The target is the archaeal translation elongation factor EF1B beta/delta subunit guanine nucleotide exchange domain-containing protein.

Target sequence: MPQSGSSIHLPRMPVPRSLKGGIHMGEVIVKYKVMLESDSMNRIDDVCKEIDSMDKEIGAVQFVEKKPLAFGLMFIEVTAIIQDGEEFENPLGKFEDLVKSFEGVTEIETLEMGRL

Starting nanobody, numbered sequentially along the chain: QVQLVESGGGSVQPGESLRLSCQASGRISDFLMLAWYRQAPGKQRELVARIFRDGTKEYGDSAWGRFTISRDNTRNTVYLQMTSLNVEDTAVYYCNGVPSERSGYGGFDVYWGRGTQVTVSS

Here is the predicted structure of the unmutated complex.
Amino acid sequence: MPQSGSSIHLPRMPVPRSLKGGIHMGEVIVKYKVMLESDSMNRIDDVCKEIDSMDKEIGAVQFVEKKPLAFGLMFIEVTAIIQDGEEFENPLGKFEDLVKSFEGVTEIETLEMGRL
Amino acid sequence: QVQLVESGGGSVQPGESLRLSCQASGRISDFLMLAWYRQAPGKQRELVARIFRDGTKEYGDSAWGRFTISRDNTRNTVYLQMTSLNVEDTAVYYCNGVPSERSGYGGFDVYWGRGTQVTVSS
């Protein structure tokens, strides 16, 4: 089996990133569970559209699905590919924070993750 | 467990075409994503093309306009049609697949083939 593509190893000393520059070397595929306030179920379609329209540089959303939770409530399952190279500061956190900023969203939980 | 086996690599001259195949040992209709990556000597592995379960395709910058990814679910095979090859396309090409179902706690399974060499030289 081929080795997964490791990022170019950067030394700890201050080395300009242009000397070790690679295009987006690390990709992570992530599945999230996104929860809404029970009083905000009427917004679920709008939230799906907001997630689907996110800036691809923050995360390339591939699938957005509504799923039943309980007692007529729904949650959103999101699959995204996120760039996680050495040049990115907290890329998963930035994606998650943006999703949590949408009106009605209360929580985002990682269900599955894999490094490509 | 799914095995991915690439074939179709070889030596060609600049401007020629080549078709790579990736045979899966299991049903690829169950995969969320299938992809081709490549790695040239001394370079980082890079995306060439990917195809998702819904048929959506994405191409890396180096492949756009020249390469086409496709899949045949009945043959459990993924293809990469490469045209207008140049020396910079010389690399080992890897098949990659991510099933829709997880096999463990909190993680996607990620499968890789062993790769097939493509050499473009005059």
């Amino acid at each position: 089996m081929p080795q997964s593509g490791s990022s170019i190893h950067l030394p700890r000393m201050p080395v300009p990133r242009s000397l070790k520059g690679g295009i987006h070397m690390g990709e992570v595929i992530v599945k999230y569970k996104v929860m809404l306030e029970s009083d905000s179920m009427n917004r679920i379609d709008d939230v799906c559209k907001e997630i689907d329209s996110m800036d691809k540089e923050i995360g390339a959303v591939q699938f957005v699905e509504k799923k039943p939770l309980a007692f007529g409530l729904m949650f959103i399952e999101v699959t995204a590919i996120i760039q996680d190279g050495e040049e990115f500061e907290n890329p998963l956190g930035k994606f998650e924070d943006l999703v949590k900023s949408f009106e009605g969203v209360t929580e985002i939980e990682t269900l599955e993750m894999g490094r490509l | 467990q799914v095995q991915l086996v690439e074939s179709g690599g070889g030596s060609v001259q600049p401007g020629e075409s080549l078709r790579l195949s990736c045979q899966a040992s299991g049903r690829i209709s169950d995969f969320l994503m299938l992809a081709w990556y490549r790695q040239a000597p001394g370079k980082q592995r890079e995306l060439v093309a990917r195809i998702f379960r819904d048929g959506t395709k994405e191409y890396g910058d180096s492949a756009w306009g020249r390469f086409t990814i496709s899949r045949d679910n009945t043959r459990n095979t993924v293809y990469l049609q490469m045209t207008s090859l140049n020396v910079e396309d010389t690399a080992v090409y890897y098949c990659n697949g991510v099933p829709s179902e997880r096999s463990g706690y909190g993680g996607f399974d990620v499968y890789w083939g062993r790769g097939t060499q493509v050499t473009v030289s005059s």

All structures here, and all verdicts on whether a swap strengthens, weakens or preserves binding, are computed rather than measured.

## Candidate 1

The binder takes tryptophan in place of Leu32, which rests on target Phe63, and methionine in place of Gly106, which grazes target Leu111, Glu112 and Met113. Bottom line on these swaps: poorer predicted binding. No reliable pose emerges, so crowding by the larger side chains is only a guess.

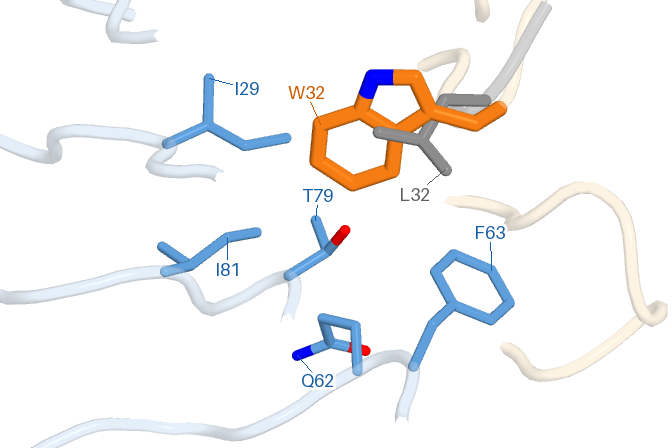
Tryptophan (orange) in place of binder Leu32 (gray), overlaid on the parent pose near target Gln62, Phe63 and Ile81 (blue). These views use one predicted model apiece and draw its polar contacts as dashes; only those that persist from model to model count as bonds in the text.

## Candidate 2

The binder's CDR3 loop gets proline in place of Gly106, beside target Met113, and alanine in place of Val110, which packs against target Leu116. What this pair produces is weaker predicted binding. The pose is uncertain; proline may restrict the backbone, or alanine may cover the leucine poorly.

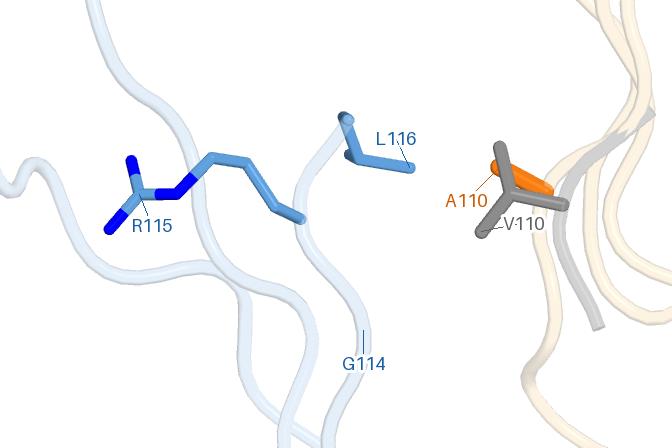
Alanine in place of binder Val110, overlaid on the parent pose near target Leu116.

## Candidate 3

The binder has tyrosine in place of Phe52 and isoleucine in place of Phe108. The first phenylalanine touches target Gln62, Phe63 and Ile81; the second spans target Ile29 to Lys31 and Glu112 to Gly114. Candidate versus parent sequence: a large predicted advantage to the parent. New contacts cannot be trusted, but losing a ring that covers two strands is a plausible cost.

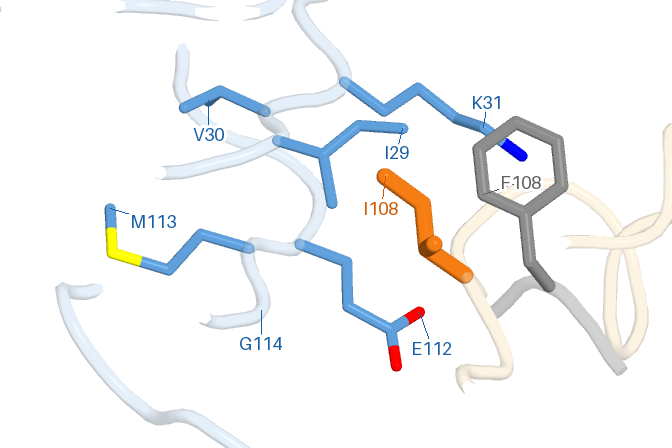
Isoleucine in place of binder Phe108, with target Ile29, Lys31 and Met113.

## Candidate 4

Next come proline in place of binder Asp54, which touches target Phe63, and lysine in place of binder Arg102, which forms a salt bridge with target Glu112. Bottom line: predicted binding is about the same. The pose shifts but both interactions survive, the bridge presumably because lysine is also positive.

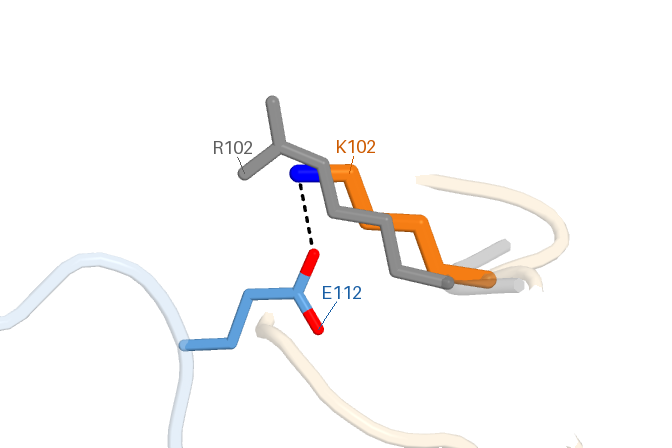
Lysine in place of binder Arg102 near target Glu112, with the parent overlaid on the new pose.

## Candidate 5

The binder receives phenylalanine in place of Met33, which touches target Leu116, and tyrosine in place of Arg50, which pairs with target Glu27 and lies against target Ile81. What these swaps produce is much weaker predicted binding. There is no dependable pose, though neutral tyrosine cannot keep the salt bridge, which may contribute.

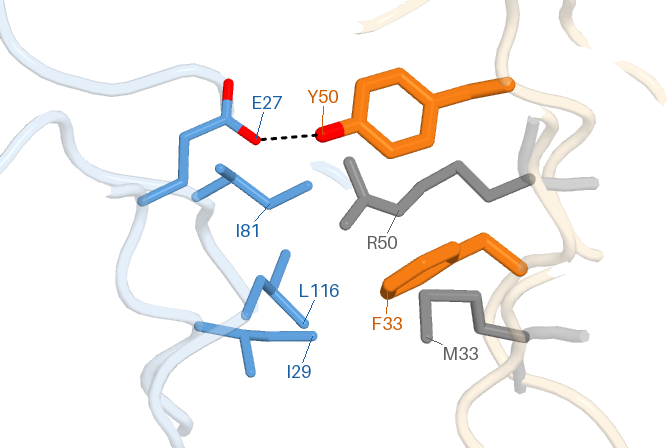
Tyrosine and phenylalanine in place of binder Arg50 and Met33, with target Glu27, Ile81 and Leu116.

## Candidate 6

The single swap is serine in place of binder Arg53, a CDR2 residue that only brushes target Phe63. Serine versus the parent sequence: predicted advantage to serine, which is carried forward. The pose shifts while the contact stays marginal, leaving the gain unexplained.

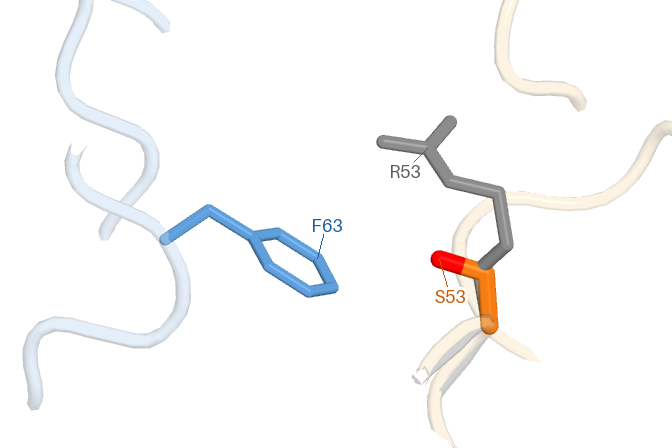
Serine in place of binder Arg53 near target Phe63, with the parent overlaid on the new pose.

## Candidate 7

CDR2 takes proline in place of Ser53, which grazes target Phe63, and isoleucine in place of Thr56, which has no lasting target contact. Bottom line on the pair: poorer predicted binding. Proline packs against target Phe63 and isoleucine against target Ile8, but binder Asp54 leaves the phenylalanine. The added contacts may come at the expense of loop fit.

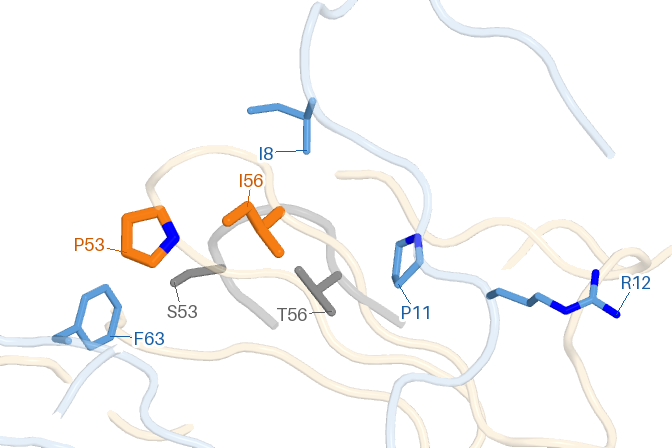
Isoleucine and proline in place of binder Thr56 and Ser53, with target Ile8 and Phe63.

## Candidate 8

The binder gets asparagine in place of Phe52, which covers target Gln62, Phe63 and Ile81, and isoleucine in place of Val110, which touches target Leu116. What they produce is tighter predicted binding, and both join the parent sequence.

Binder Asn52 hydrogen-bonds to target Gln62 and still touches target Phe63, while binder Ile110 reaches target Gly114 and Leu116. Binder Met33 moves from target Leu116 onto target Ile29, Gln62 and Phe63, although binder Phe108 loses its backbone hydrogen bond to target Met113. The repacking may explain the gain, but neither swap earns sole credit.

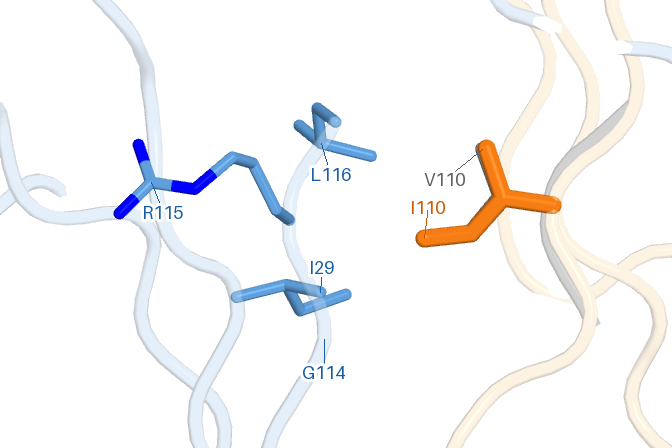
Isoleucine in place of binder Val110 near target Gly114 and Leu116, with the parent overlaid on the new pose.

## Candidate 9

CDR3 receives proline in place of Asp109, which makes no consistent target contact. Proline versus the parent sequence: a large predicted advantage to the parent. Proline finds no partner either, while binder Met33 and Asn52 lose their packing against target Phe63, and binder Tyr37 against target Glu27. A backbone constraint may thus disturb distant contacts.

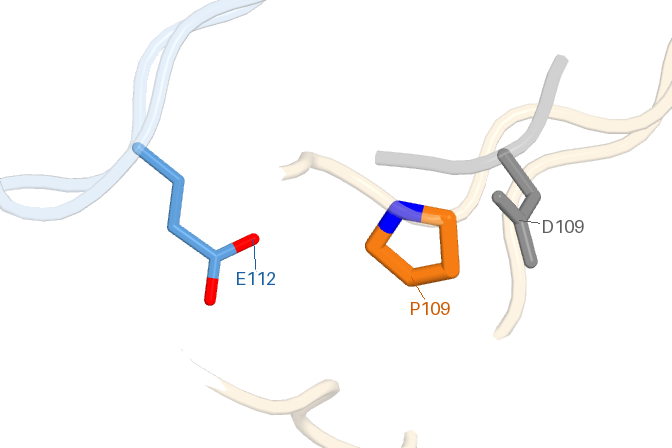
Proline in place of binder Asp109, with target Glu112.

## Candidate 10

The binder carries glutamine in place of Glu101, which lacks a steady target partner, and glutamate in place of Gly107, which skims target Glu112 and Met113. Bottom line: predicted binding is essentially unaffected, and neither swap is kept. Glutamine stays unengaged and glutamate grazes target Met113. Binder Gly106 and Phe108 gain backbone hydrogen bonds to that methionine, without evident benefit.

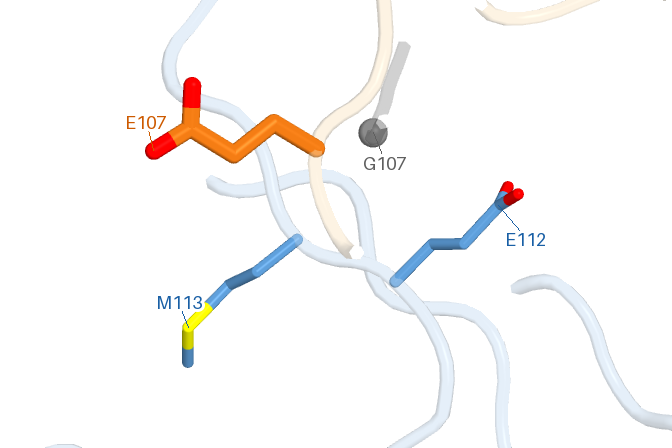
Glutamate in place of binder Gly107, with target Glu112 and Met113.

## Candidate 11

CDR3 takes lysine in place of Pro99 and arginine in place of Tyr105; neither old residue steadily touches the target. What this produces is tighter predicted binding, and both swaps are kept. The new residues make no steady contact either, but binder Glu58 gains a salt bridge to target Lys56 and binder Leu32 leaves target Phe63. The benefit may be indirect, through loop shape.

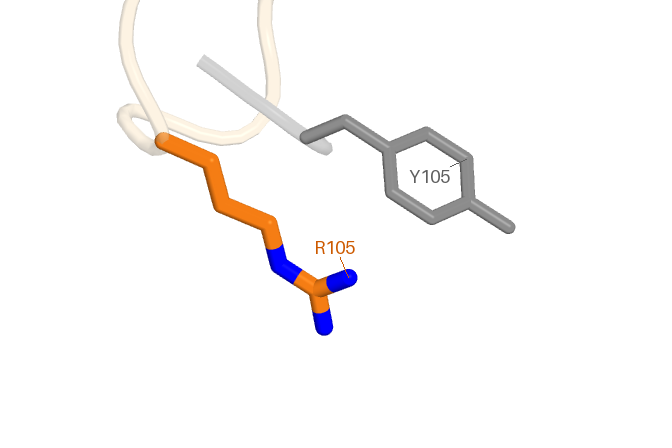
Arginine in place of binder Tyr105, with the parent overlaid on the new pose.

## Candidate 12

The binder has aspartate in place of Ser103, which has no regular target contact, and glutamate in place of Gly107, which brushes target Glu112 and Met113. Candidate versus parent sequence: predicted advantage to the candidate, now the parent.

Neither position gains contacts. Instead, binder Leu32 and Asp54 settle onto target Phe63 and binder Ser100 hydrogen-bonds to target Glu112, while the bridge to target Lys56 disappears. The same glutamate featured in a tie in candidate 10, so its companion swap or the altered loop probably matters.

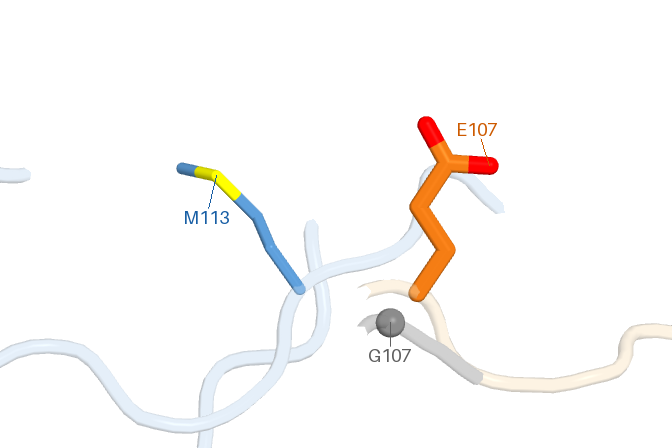
Glutamate in place of binder Gly107 near target Met113, with the parent overlaid on the new pose.

## Candidate 13

CDR2 gets threonine in place of both Lys57, which has no stable target contact, and Glu58, which hydrogen-bonds to target Gln62. Bottom line: little change in predicted binding, so the parent sequence stays. Neither threonine engages the target, suggesting that this hydrogen bond is dispensable.

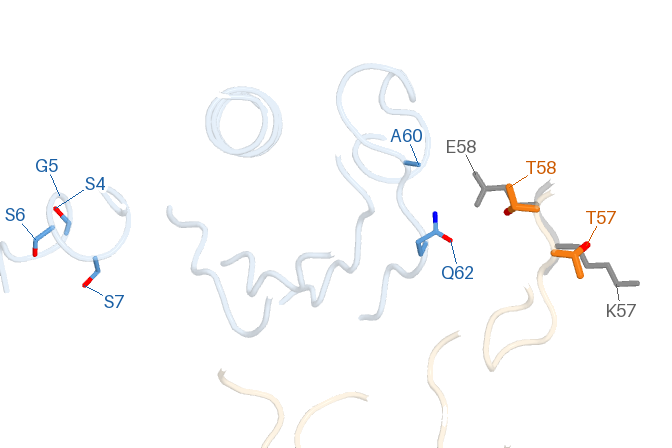
Threonines in place of binder Lys57 and Glu58, with target Ala60 and Gln62.

## Candidate 14

The binder takes tryptophan in place of Gly106 and valine in place of Phe108. By now the glycine makes backbone hydrogen bonds to target Leu111 and Met113, and the phenylalanine, spanning two strands, again bonds to that methionine. What the swaps produce is much weaker predicted binding.

Tryptophan keeps only the methionine bond, valine touches only target Glu112, and binder Arg105 loses a salt bridge to target Glu109. Reduced packing and disturbed backbone pairing could both contribute.

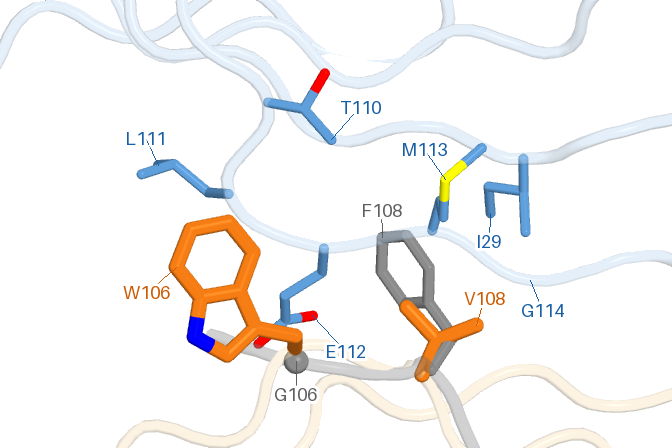
Valine and tryptophan in place of binder Phe108 and Gly106 near target Leu111 to Gly114, with the parent overlaid on the new pose.

## Candidate 15

CDR2 receives phenylalanine in place of Asn52 and threonine in place of Glu58. Both old residues hydrogen-bond to target Gln62, and the asparagine also touches target Phe63. This pair versus the parent sequence: predicted advantage to the parent.

The ring packs against both target residues, but both hydrogen bonds go, and binder Met33 retreats to target Leu116. Since candidate 13 tolerates this threonine, the ring is the likelier cause.

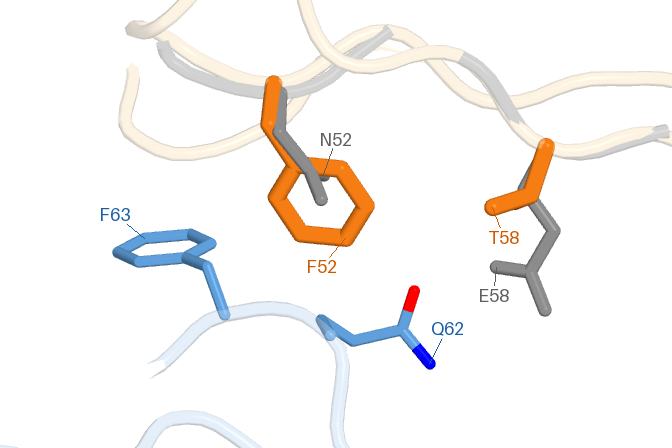
Phenylalanine and threonine in place of binder Asn52 and Glu58 near target Gln62 and Phe63, with the parent overlaid on the new pose.

## Candidate 16

The binder carries asparagine in place of Arg50, partner to target Glu27 and Ile81, and proline in place of Ile110, which rests on target Leu116. Bottom line: far poorer predicted binding. Asparagine bonds to target Gln62 instead, and proline merely skims target Arg115 and Leu116. Binder Arg45 and Ser100 also lose hydrogen bonds, to target Leu116 and Lys31 respectively. The new bond apparently cannot repay these losses.

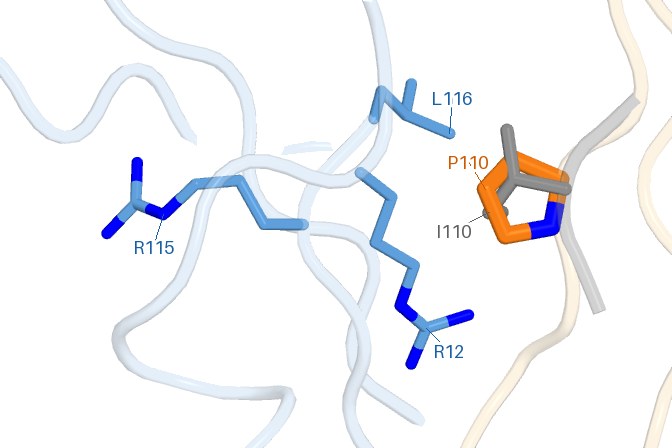
Proline in place of binder Ile110 near target Arg115 and Leu116, with the parent overlaid on the new pose.

## Candidate 17

CDR3 has glycine in place of Asn96, which grazes target Leu116, and proline in place of Ser100, which hydrogen-bonds to target Lys31 and Glu112. What results is weaker predicted binding. Glycine loses touch, and proline, unable to donate hydrogen bonds, only brushes target Glu112. Some packing against target Phe63 and the bridge to target Glu109 also go, suggesting a wider misfit.

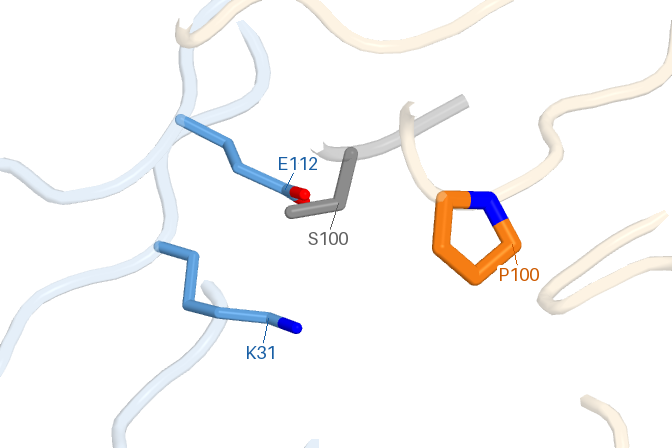
Proline in place of binder Ser100, with target Lys31 and Glu112.

## Candidate 18

The lone swap is leucine in place of binder Phe108, which covers target Ile29 to Lys31 and Glu112 to Gly114. Leucine versus the parent sequence: predicted advantage to the parent. Leucine keeps the backbone bond but misses target Val30, Lys31 and Gly114, and binder Met33 leaves target Phe63. Hydrophobicity alone seems insufficient without the ring's broad face.

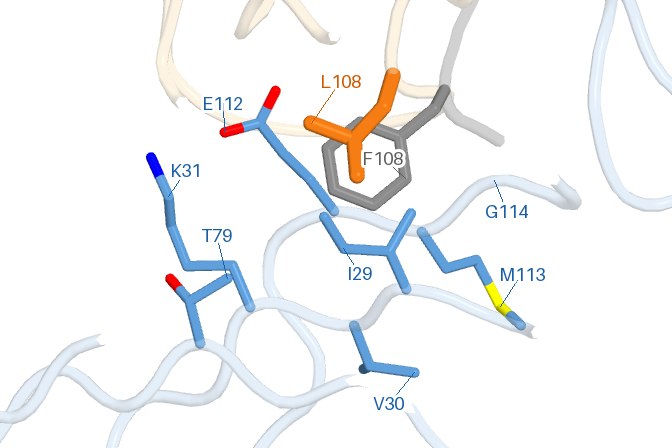
Leucine in place of binder Phe108, with target Ile29 to Lys31 and Glu112 to Gly114.

## Candidate 19

CDR2 takes asparagine in place of Asp54, which leans on target Phe63. Bottom line: predicted binding is about unchanged, and the swap is not kept. The similarly shaped amide preserves the contact, so charge seems unimportant here.

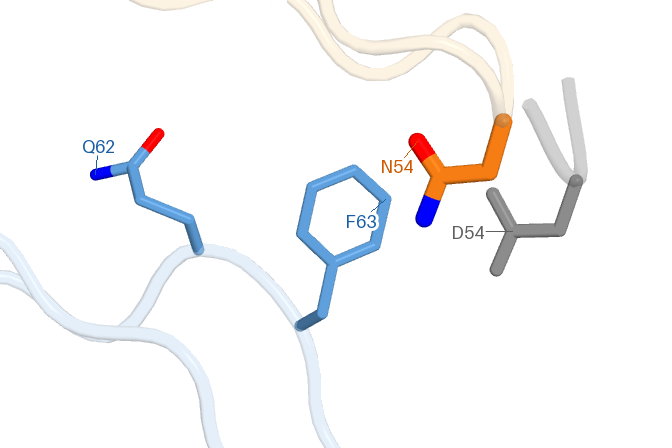
Asparagine in place of binder Asp54, with target Gln62 and Phe63.

## What the predictions favor

The best design is candidate 12, predicted to bind far better than the starting nanobody. It carries Asn52, Ser53, Lys99, Asp103, Arg105, Glu107 and Ile110.

Final sequence: QVQLVESGGGSVQPGESLRLSCQASGRISDFLMLAWYRQAPGKQRELVARINSDGTKEYGDSAWGRFTISRDNTRNTVYLQMTSLNVEDTAVYYCNGVKSERDGRGEFDIYWGRGTQVTVSS

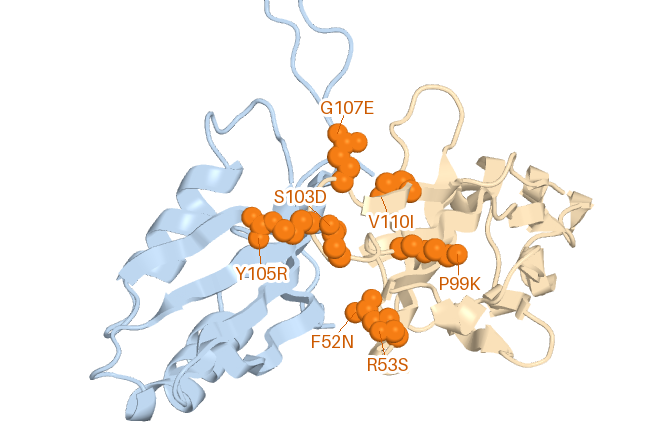
The final complex, with the target pale blue, the binder pale orange and side chains changed from the start as orange spheres.

In the binder's CDR3, the predictions favor a broad aromatic ring at 108 lying across two target strands, and a branched hydrophobic residue at 110 against target Leu116. Glycine at 106 pairs with the target backbone, while polar Ser100 and positive Arg105 of the binder meet the charged target residues Lys31, Glu112 and Glu109.

Elsewhere on the binder, they favor positive Arg50 facing target Glu27, hydrophobic Leu32 and Met33 around target Phe63, a compact amide at 52 for target Gln62, and serine over arginine at 53. Most of these preferences rest on paired swaps and remain inferences. Binder positions 54, 57, 58 and 102 appear more forgiving.

The predictions argue against aliphatic replacements for binder Phe108 and against proline at 109. Less directly, they disfavor losing the charge at 50, enlarging 106, or putting proline at 53, 100, 106 or 110.